The target is a DUF2262 domain-containing protein from Bacillota.

Target sequence: MNLRYVKGSYIDEIPVEGRPVLFVLEGLEEGRCKEAKTYSEAVWEWILSHRLRVMAHAPLLAKFKNERWRNDGEPEITADQIRAYLERINSVYVTYNGDFDVFFATNEIFGDYAIVITMSRDYQFKGLRLL

Starting antibody Fv, heavy chain (H:) and light chain (L:), each numbered sequentially: VH: DVQLQESGPSLVKPSQTLSLTCSVTGDSVTSDFWSWIRKFPGNRLEYMGYVALDGSTYYNPSLKSRISITRDTSKNQYYLDLNSVTTEDTATYYCANDLLDYWGQGTLVTVSA VL: DIVLTQSPATLSVTPGNSVSLSCRASQSVFNFLHWYQQKSHESPRLLIKFANQLVSGIPSRFSGSGSGTDFTLSINSVETEDFGMYFCQQARTELYTFGGGTKLEIK

Co-folded model of the target and the binder:
């Protein structure tokens, strides 16, 4: 990672399969680049090495889409179809010693909203939302 | 509090399938990742794999051709099947949650002719 | 596979003295290193998570340190209930691996 401190946050754009993923670390003051780098690399490595623990919520999202976001004439979406959206991370927002959010683009199945999965600092699922 | 309990046969013959059940109380099998771990004679621990909250699985590559981990959400149980066992599969088998902070008591399975 | 090497294999100590147990990883595991105690005929008990976080209900005489490849479990003023096996475990990858263990025994 090559984090830069910009307007209160440590920020990097990480290339993943030829496209940038925005990574933001908040809640750590300026001048603590070594701690920011160490912490952020651990969070990012966990996400890359434990994708199923982020992606396993596809059935919940499929249920929500089918019950609350389904347009007239639109076929039901499966958990596997939702899982395809969860394979591509758009951005990650991390609070130092706190929760982190993983953002996924939905390609209009939830309008302009992104899927956001919130994980605790102990890497446990806390919830999901549209934003 | 989460509680886990292994059950199944204590003796299995070579070439047969080892089948174990883990009964989960205090949590739902759809709410976490659920693991199998074994401890060989001589205190060597081996992670075998998990079943995720969405039913997907991960298996230790050394076992991938022989292992199956499944679940039954109506019984709140998950299962280990290990095919084509040999005496080298003799071990104490544990079920555990994702963080490996809750473990069953363990069940010794002996593979012997 | 990430190999965890624990040393020493056996550690003899008089109750009241302090000890340190080593775990070394074949490649960096960041802070994804956990410590367990296992007494005879019991299941493993999690003591320390993420290298240095003491688990609720574990006595404060236990502590962990290290990151990357070199980790230490420390027991300050060993009590008779502390004797048994100690294992480290890495969770950097989905294939969790365990160290070979250190037996803590009475001197």
């Amino acid at each position: 990672m090559n984090l830069r401190y910009v307007k209160g946050s440590y920020i990097d754009e990480i290339p993943v399969e030829g496209r940038p993923v925005l990574f933001v670390l908040e809640g750590l003051e300026e001048g603590r680049c070594k701690e920011a780098k160490t912490y952020s690399e651990a969070v990012w490595e966990w996400i890359l090495s434990h994708r199923l623990r982020v992606m396993a919520h596809a059935p919940l999202l499929a249920k929500f889409k089918n019950e609350r976001w389904r347009n007239d004439g639109e076929p039901e979406i499966t958990a596997d179809q939702i899982r395809a959206y969860l394979e591509r991370i758009n951005s990650v927002y991390v609070t130092y010693n706190g929760d982190f959010d993983v953002f996924f683009a939905t390609n209009e199945i939830f309008g302009d909203y992104a899927i956001v999965i919130t994980m605790s600092r102990d890497y446990q699922f806390k919830g999901l939302r549209l934003l | 509090d989460v509680q886990l309990q292994e059950s199944g046969p204590s003796l299995v013959k070579p070439s047969q399938t080892l089948s174990l059940t883990c009964s989960v109380t205090g949590d739902s099998v759809t709410s976490d990742f659920w693991s199998w771990i074994r401890k060989f004679p001589g205190n060597r621990l081996e992670y075998m794999g998990y079943v995720a909250l969405d039913g997907s699985t991960y298996y230790n590559p050394s076992l991938k051709s022989r292992i199956s981990i499944t679940r039954d959400t109506s019984k709140n149980q998950y299962y280990l099947d290990l095919n084509s066992v040999t005496t080298e599969d003799t071990a104490t088998y544990y079920c555990a949650n994702d963080l490996l902070d809750y473990w069953g008591q363990g069940t010794l399975v002996t593979v012997s002719a | 596979d990430i190999v965890l090497t624990q040393s020493p294999a056996t550690l003899s100590v008089t109750p009241g003295n302090s000890v340190s147990l080593s775990c070394r990883a074949s490649q960096s595991v960041f802070n994804f290193l956990h410590w367990y105690q296992q007494k005879s005929h019991e299941s493993p008990r999690l003591l320390i998570k993420f290298a240095n976080q003491l688990v609720s209900g574990i006595p404060s005489r236990f502590s962990g340190s290290g990151s990357g490849t070199d980790f230490t479990l420390s027991i300050n003023s060993v009590e008779t209930e502390d004797f048994g096996m100690y294992f480290c475990q890495q969770a950097r990858t989905e294939l969790y691996t365990f160290g070979g263990g250190t037996k803590l025994e009475i001197k």

The structures and binding outcomes below are all computed, not measured, and experiments might show something different.

### Trial 1: H:F33Y and L:F32L

The starting design is the first reference. In CDR-H1, H:F33 packs against L52, R53 and A56 of the target (target residues carry no prefix). In CDR-L1, L:F32 packs against A42, W46 and Y123. One swap adds a hydroxyl to a ring; the other replaces a ring with a smaller aliphatic chain.

Relative to the reference, the pair is likely to be strongly detrimental to binding the target, so the reference stands. The model finds no placement reliable enough to show new contacts. Both swaps alter nonpolar aromatic contacts, which may be the cause, but their effects can't be separated here.

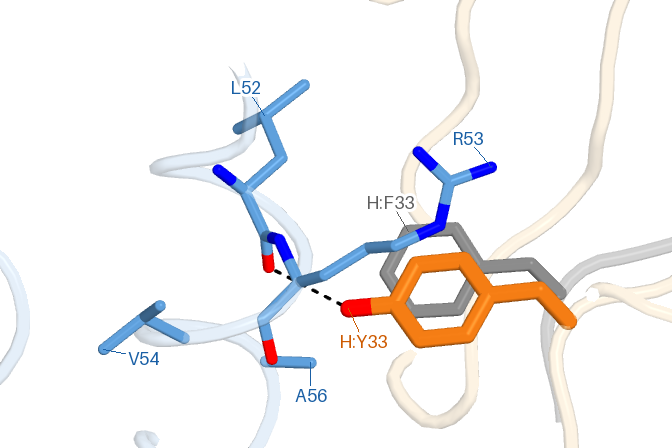
Close-up of H:F33Y near target residues L52, R53, V54 and A56, with the old side chain in gray, the new one in orange and the target's residues in blue. Here and below, any dashes link polar atoms that lie close in one sampled model; the description keeps to bonds found in a majority of the models.

### Trial 2: H:L99A and L:F30V

H:L99, in CDR-H3, packs on Q124. L:F30, in CDR-L1, lies against E41, A42 and E45 on a target helix. Both swaps shorten a hydrophobic side chain.

Assuming the binder acquires H:L99A and L:F30V, the complex with the target is predicted to be far less stable. The reference is unchanged. Again the predicted pose is too uncertain to read contacts from. Lost hydrophobic bulk is a plausible reason, though the trial can't say at which position it matters more.

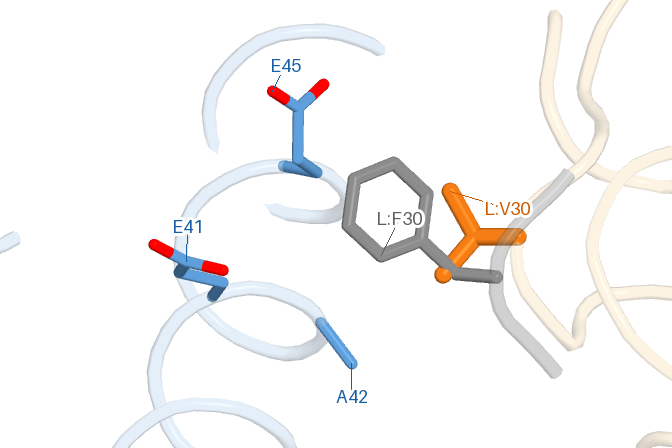
Close-up of L:F30V near target residues E41, A42 and E45.

### Trial 3: H:L99Y

The same CDR-H3 position now receives a larger, aromatic side chain in place of the leucine that packs on Q124.

Predicted binding by the H:L99Y variant resembles that of the reference, which is kept. The tyrosine still packs on Q124, adds packing on Y123 and forms a hydrogen bond to the backbone of Y123. These extra contacts bring no predicted gain, and the contacts alone don't explain why.

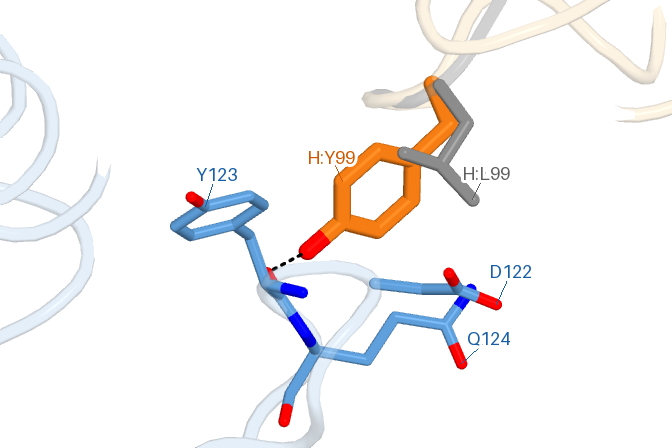
Close-up of H:L99Y near target residues D122, Y123 and Q124.

### Trial 4: L:Q53D and L:A91S

L:Q53, in CDR-L2, makes only marginal contact with D122. L:A91, in CDR-L3, uses its backbone to hydrogen-bond to H50. The first swap introduces a negative charge, the second a small hydroxyl.

What happens to predicted binding with L:Q53D and L:A91S is that it goes up, and both swaps are carried forward in a new reference. L:D53 forms a salt bridge with R121, although it also sits near the like-charged D122. L:S91 keeps the backbone hydrogen bond to H50. The new salt bridge is the more visible change and may account for the gain, but neither swap is tested alone.

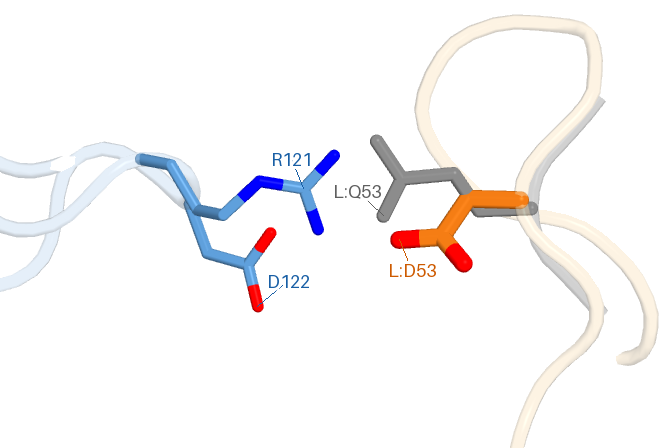
Close-up of L:Q53D near target residues R121 and D122.

### Trial 5: H:L99Y

This swap returns on the new reference, where H:L99 has only slight contact with D122 and Q124.

H:L99Y is likely, relative to the reference, to be neutral for binding the target, and it is not carried forward. H:Y99 again packs on Y123 and Q124 and hydrogen-bonds to the backbone of Y123. Meanwhile, the salt bridge between L:E94 and R53 disappears. That loss may offset the new contacts.

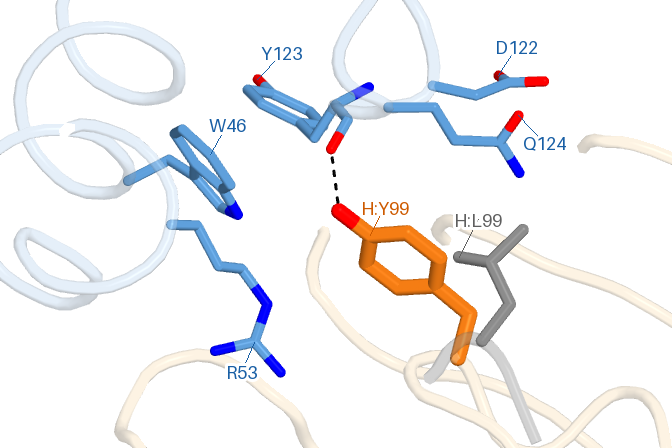
Close-up of H:L99Y near target residues W46, R53, D122, Y123 and Q124.

### Trial 6: L:R92E and L:T93I

Both positions are in CDR-L3. L:R92 packs on E45 and forms a salt bridge with it, while L:T93 only grazes H50. The first swap reverses a charge; the second replaces a polar side chain with a hydrophobic one.

Assuming the binder acquires L:R92E and L:T93I, the complex is predicted to be far less stable, so the reference remains. L:E92 still lies against E45, now with like charges close together, and the whole pose shifts. L:I93 touches H50 no more than the threonine did. Repulsion in place of attraction at E45 is the likelier cause, though the swaps are not separated.

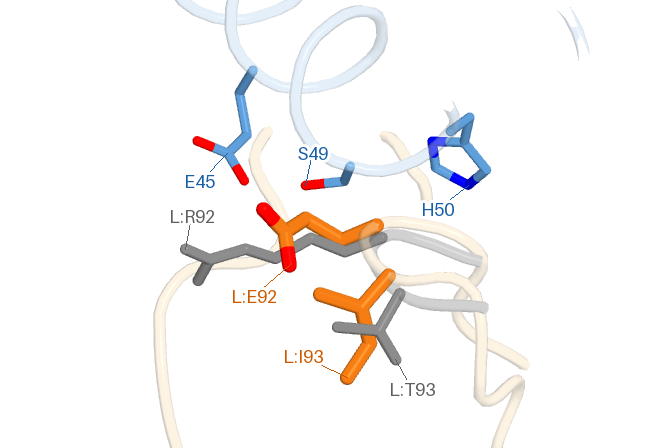
Close-up of L:R92E and L:T93I near target residues E45, S49 and H50.

### Trial 7: H:Y50H and L:D53S

H:Y50, in CDR-H2, packs on L52. L:D53 holds the salt bridge with R121 that arrived in trial 4. The swaps put a smaller, more polar ring at the first position and remove the charge at the second.

Predicted binding by the H:Y50H and L:D53S variant trails that of the reference by a wide margin, and neither swap is kept. H:H50 makes only slight contact with L52 and R53, and L:S53 has no lasting contact with the target. L:E94 gains packing on L52 but loses its salt bridge with R53. The missing charge pair at R121 may contribute, but the trial doesn't isolate it.

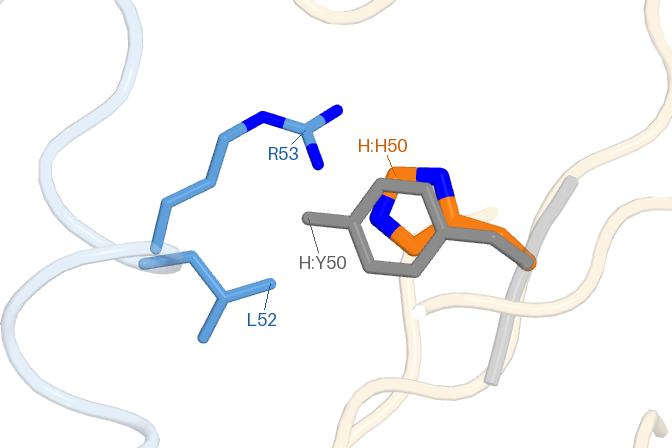
Close-up of H:Y50H near target residues L52 and R53.

### Trial 8: H:S56R

H:S56, in CDR-H2, scarcely reaches L52. The swap gives it a long, positively charged side chain.

What happens to predicted binding with H:S56R is that it goes up, and the swap joins the reference. H:R56 packs on L52 and R83, even though its charge matches that of R83. The added reach and packing probably outweigh the repulsion.

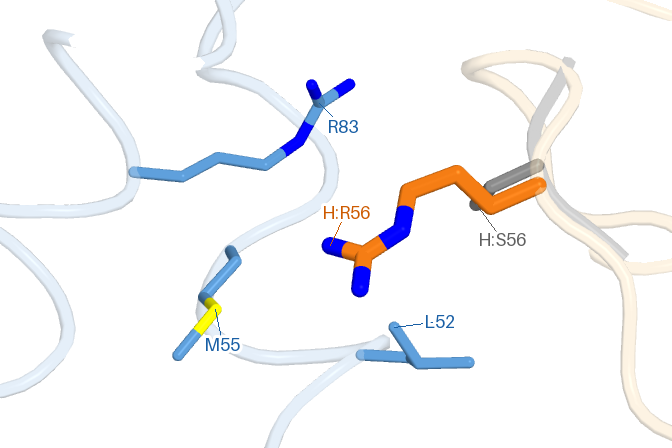
Close-up of H:S56R near target residues L52, M55 and R83.

### Trial 9: H:F33R and L:Y96W

H:F33 packs on L52, R53 and A56, as before. L:Y96, in CDR-L3, hydrogen-bonds to R53. One swap places a positive charge in a hydrophobic contact; the other enlarges an aromatic side chain.

H:F33R and L:Y96W together are likely, relative to the reference, to be strongly detrimental to binding the target. The reference is retained. No dependable pose emerges, so the new contacts are unknown. A positive charge beside R53 is a plausible problem, but the contribution of L:Y96W remains open.

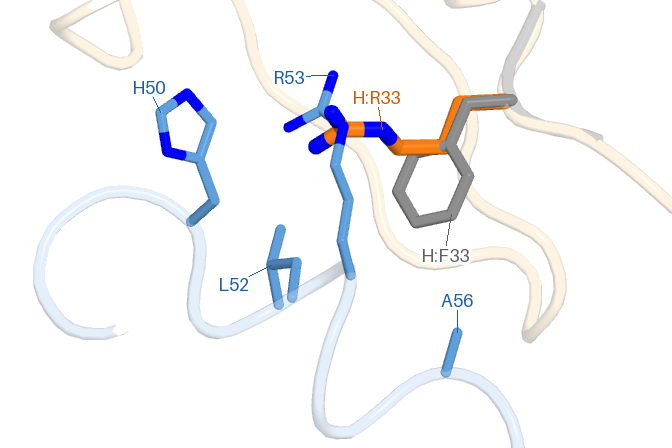
Close-up of H:F33R, laid onto the earlier design's pose, near target residues H50, L52, R53 and A56.

### Trial 10: L:F32Y and L:D53N

L:F32 packs on A42, W46 and Y123, and L:D53 pairs with R121 while sitting near D122. The first swap keeps the ring but adds a hydroxyl. The second keeps a similar size but removes the negative charge.

Assuming the binder acquires L:F32Y and L:D53N, the complex is predicted to be far less stable, and the reference is unchanged. The model gives no pose firm enough to interpret. An added polar group at one site and a lost charge at the other could each hurt.

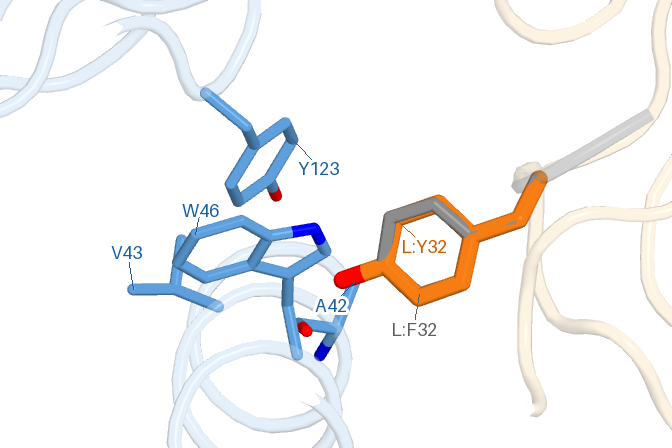
Close-up of L:F32Y, laid onto the earlier design's pose, near target residues A42, V43, W46 and Y123.

### Trial 11: L:F32S

Here position 32 changes alone: the phenylalanine that packs on A42, W46 and Y123 becomes a small, polar serine.

Predicted binding by the L:F32S variant trails that of the reference by a wide margin, so phenylalanine stays. The modelled pose is again unreliable. With no second swap to share the blame, the loss points to a need for hydrophobic bulk at this position.

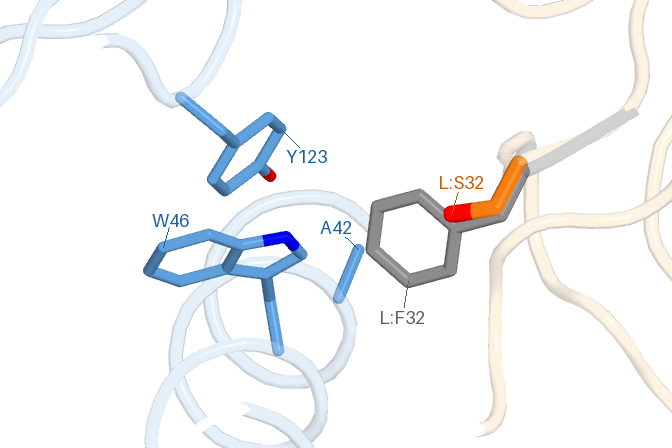
Close-up of L:F32S, laid onto the earlier design's pose, near target residues A42, W46 and Y123.

### Trial 12: H:L99Y and L:F32L

H:L99 packs on Q124 in the current reference, and L:F32 keeps its contacts with A42, W46 and Y123. Both swaps have appeared before, but not together.

What happens to predicted binding with H:L99Y and L:F32L is that it goes down, and the reference holds. H:Y99 packs on Y123 and Q124 and hydrogen-bonds to the backbone of Y123. L:L32 keeps only Y123. The L:R92 backbone gains a hydrogen bond to S49, while L:E94 loses its salt bridge with R53. Since H:L99Y alone is predicted neutral in trials 3 and 5, the lost aromatic packing of L:F32 is the likelier cause.

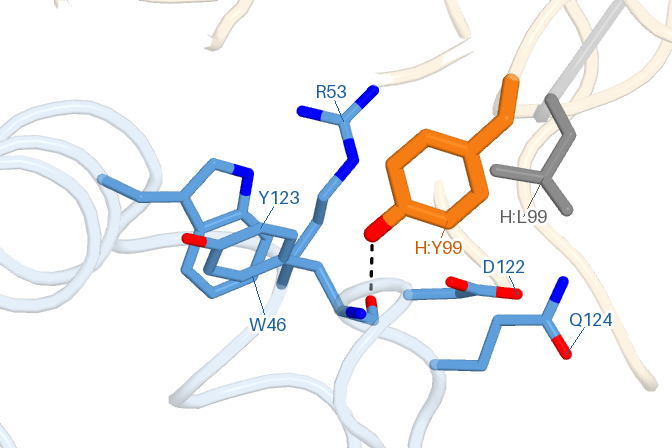
Close-up of H:L99Y near target residues W46, R53, D122, Y123 and Q124.

### Trial 13: H:T57I and H:L99Y

H:T57, in CDR-H2, makes slight contact with L52, and H:L99 packs on Q124. The first swap exchanges a polar side chain for a hydrophobic one.

H:T57I and H:L99Y together are likely, relative to the reference, to be neutral for binding the target, and neither is carried forward. H:I57 has no lasting target contact. H:Y99 repeats its packing on Y123 and Q124 and its hydrogen bond to the backbone of Y123. Position 57 probably lies too far out for its side chain to matter much.

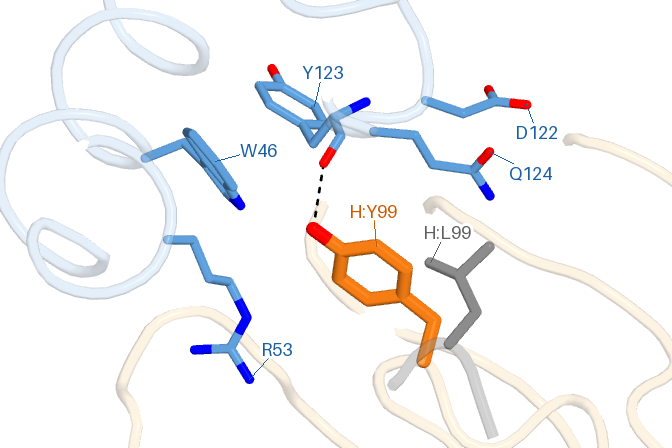
Close-up of H:L99Y, from the variant with H:T57I, near target residues W46, R53, D122, Y123 and Q124.

### Trial 14: H:Y50L and H:L99Y

H:Y50 packs on L52, and H:L99 packs on Q124. The pair replaces an aromatic residue with an aliphatic one in CDR-H2 and does the reverse in CDR-H3.

Assuming the binder acquires H:Y50L and H:L99Y, the complex is predicted to be more stable, and both swaps enter the reference. H:L50 has only slight contact with L52 and R53. H:Y99 now packs on R53 as well as Y123 and Q124, and keeps its hydrogen bond to the backbone of Y123. The wider packing of H:Y99 may help, but H:Y50L is never tested alone, so the gain belongs to the pair.

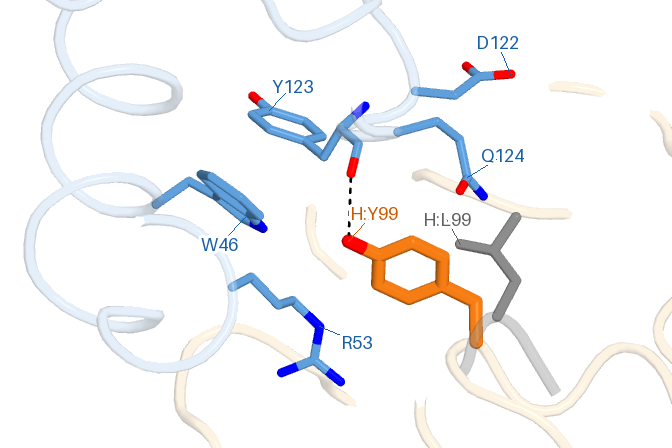
Close-up of H:L99Y, from the variant with H:Y50L, near target residues W46, R53, D122, Y123 and Q124.

### Trial 15: H:F33L and L:F30S

H:F33 packs on L52, R53 and A56, and L:F30 on E41, A42 and E45. Both swaps remove an aromatic ring, leaving an aliphatic side chain on the heavy chain and a small polar one on the light chain.

Predicted binding by the H:F33L and L:F30S variant trails that of the reference by a wide margin, and the reference stays. H:L33 packs only on R53, and L:S30 barely meets A42. H:D54 gains packing on R83 but loses A56; H:D98 gains packing on R53 while H:Y99 loses it. Reduced hydrophobic packing at both sites is the probable reason, with the shares unknown.

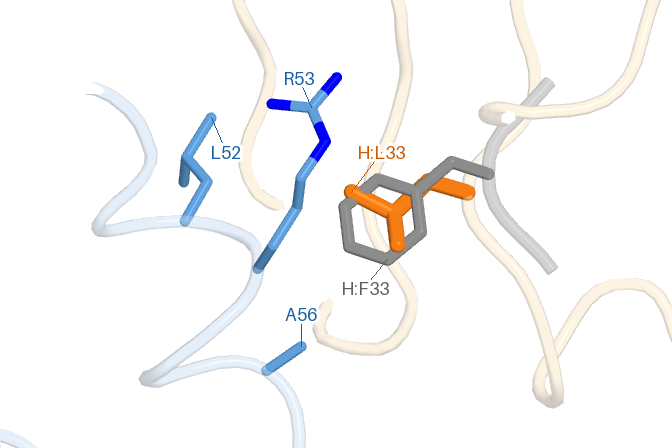
Close-up of H:F33L near target residues L52, R53 and A56.

### Trial 16: L:F30L and L:F50M

L:F30 packs on E41, A42 and E45. L:F50, in CDR-L2, packs on D122 and Y123. Both swaps replace a ring with a flexible hydrophobic chain.

What happens to predicted binding with L:F30L and L:F50M is that it goes down sharply, and neither swap is kept. L:L30 packs only on E45, and L:M50 only on Y123. Hydrophobic character survives at both positions, so the loss of the broader aromatic surfaces is a reasonable inference, though not one that can be assigned to either site.

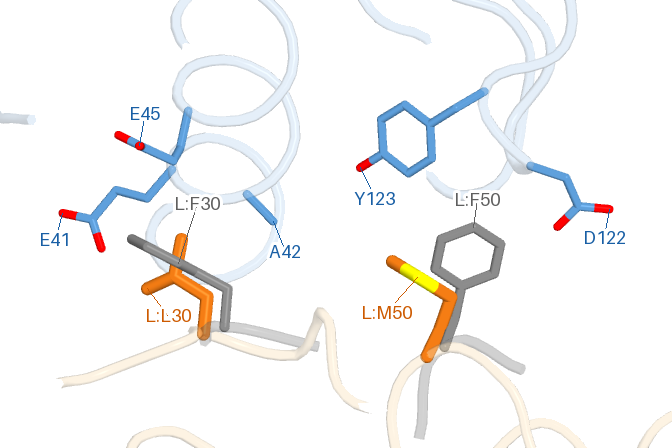
Close-up of L:F30L and L:F50M near target residues E41, A42, E45, D122 and Y123.

### The final design

The best design overall is the reference set in trial 14. It carries H:Y50L, H:S56R, H:L99Y, L:Q53D and L:A91S, and its predicted binding is far better than that of the starting design.

Final design sequence: VH: DVQLQESGPSLVKPSQTLSLTCSVTGDSVTSDFWSWIRKFPGNRLEYMGLVALDGRTYYNPSLKSRISITRDTSKNQYYLDLNSVTTEDTATYYCANDYLDYWGQGTLVTVSA VL: DIVLTQSPATLSVTPGNSVSLSCRASQSVFNFLHWYQQKSHESPRLLIKFANDLVSGIPSRFSGSGSGTDFTLSINSVETEDFGMYFCQQSRTELYTFGGGTKLEIK

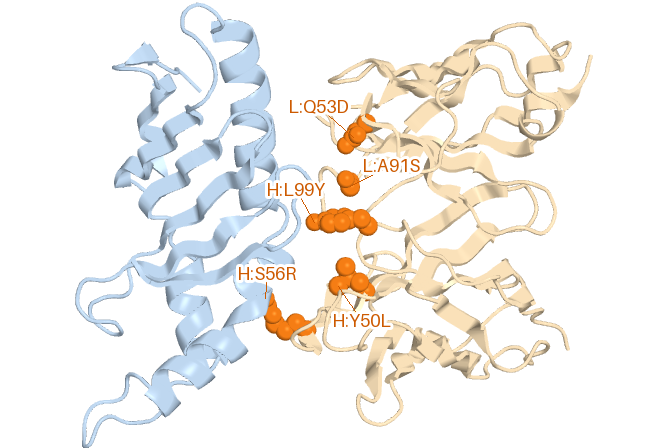
The whole final complex, with the target in pale blue, the binder in pale orange and the side chains that differ from the start as orange spheres.

### What this target wants from a binder

The predictions favor an aromatic, nonpolar core set against the target's helices. L:F32 has the clearest support: serine alone is predicted to be far worse, and the leucine and tyrosine variants also lose, though in company. H:F33 and L:F30 are best left as phenylalanine too. Every replacement tried there is predicted to do much worse, but always alongside another swap. L:F50 rests on a single paired trial.

Around this core, charge should complement the target. A positive side chain at L:92 suits E45, and a negative one at L:53 suits R121, though the trials at both positions involve paired swaps. Matching charges are best avoided where they replace an attraction, as at E45. They are not always prohibitive, since H:R56 is predicted to help beside R83, where it also adds packing on L52.

Tyrosine at H:99 is well tolerated and reaches Y123, but its predicted benefit appears only together with leucine at H:50. Histidine at H:50 fares badly in a paired trial, so that position calls for caution. H:57 appears to matter little.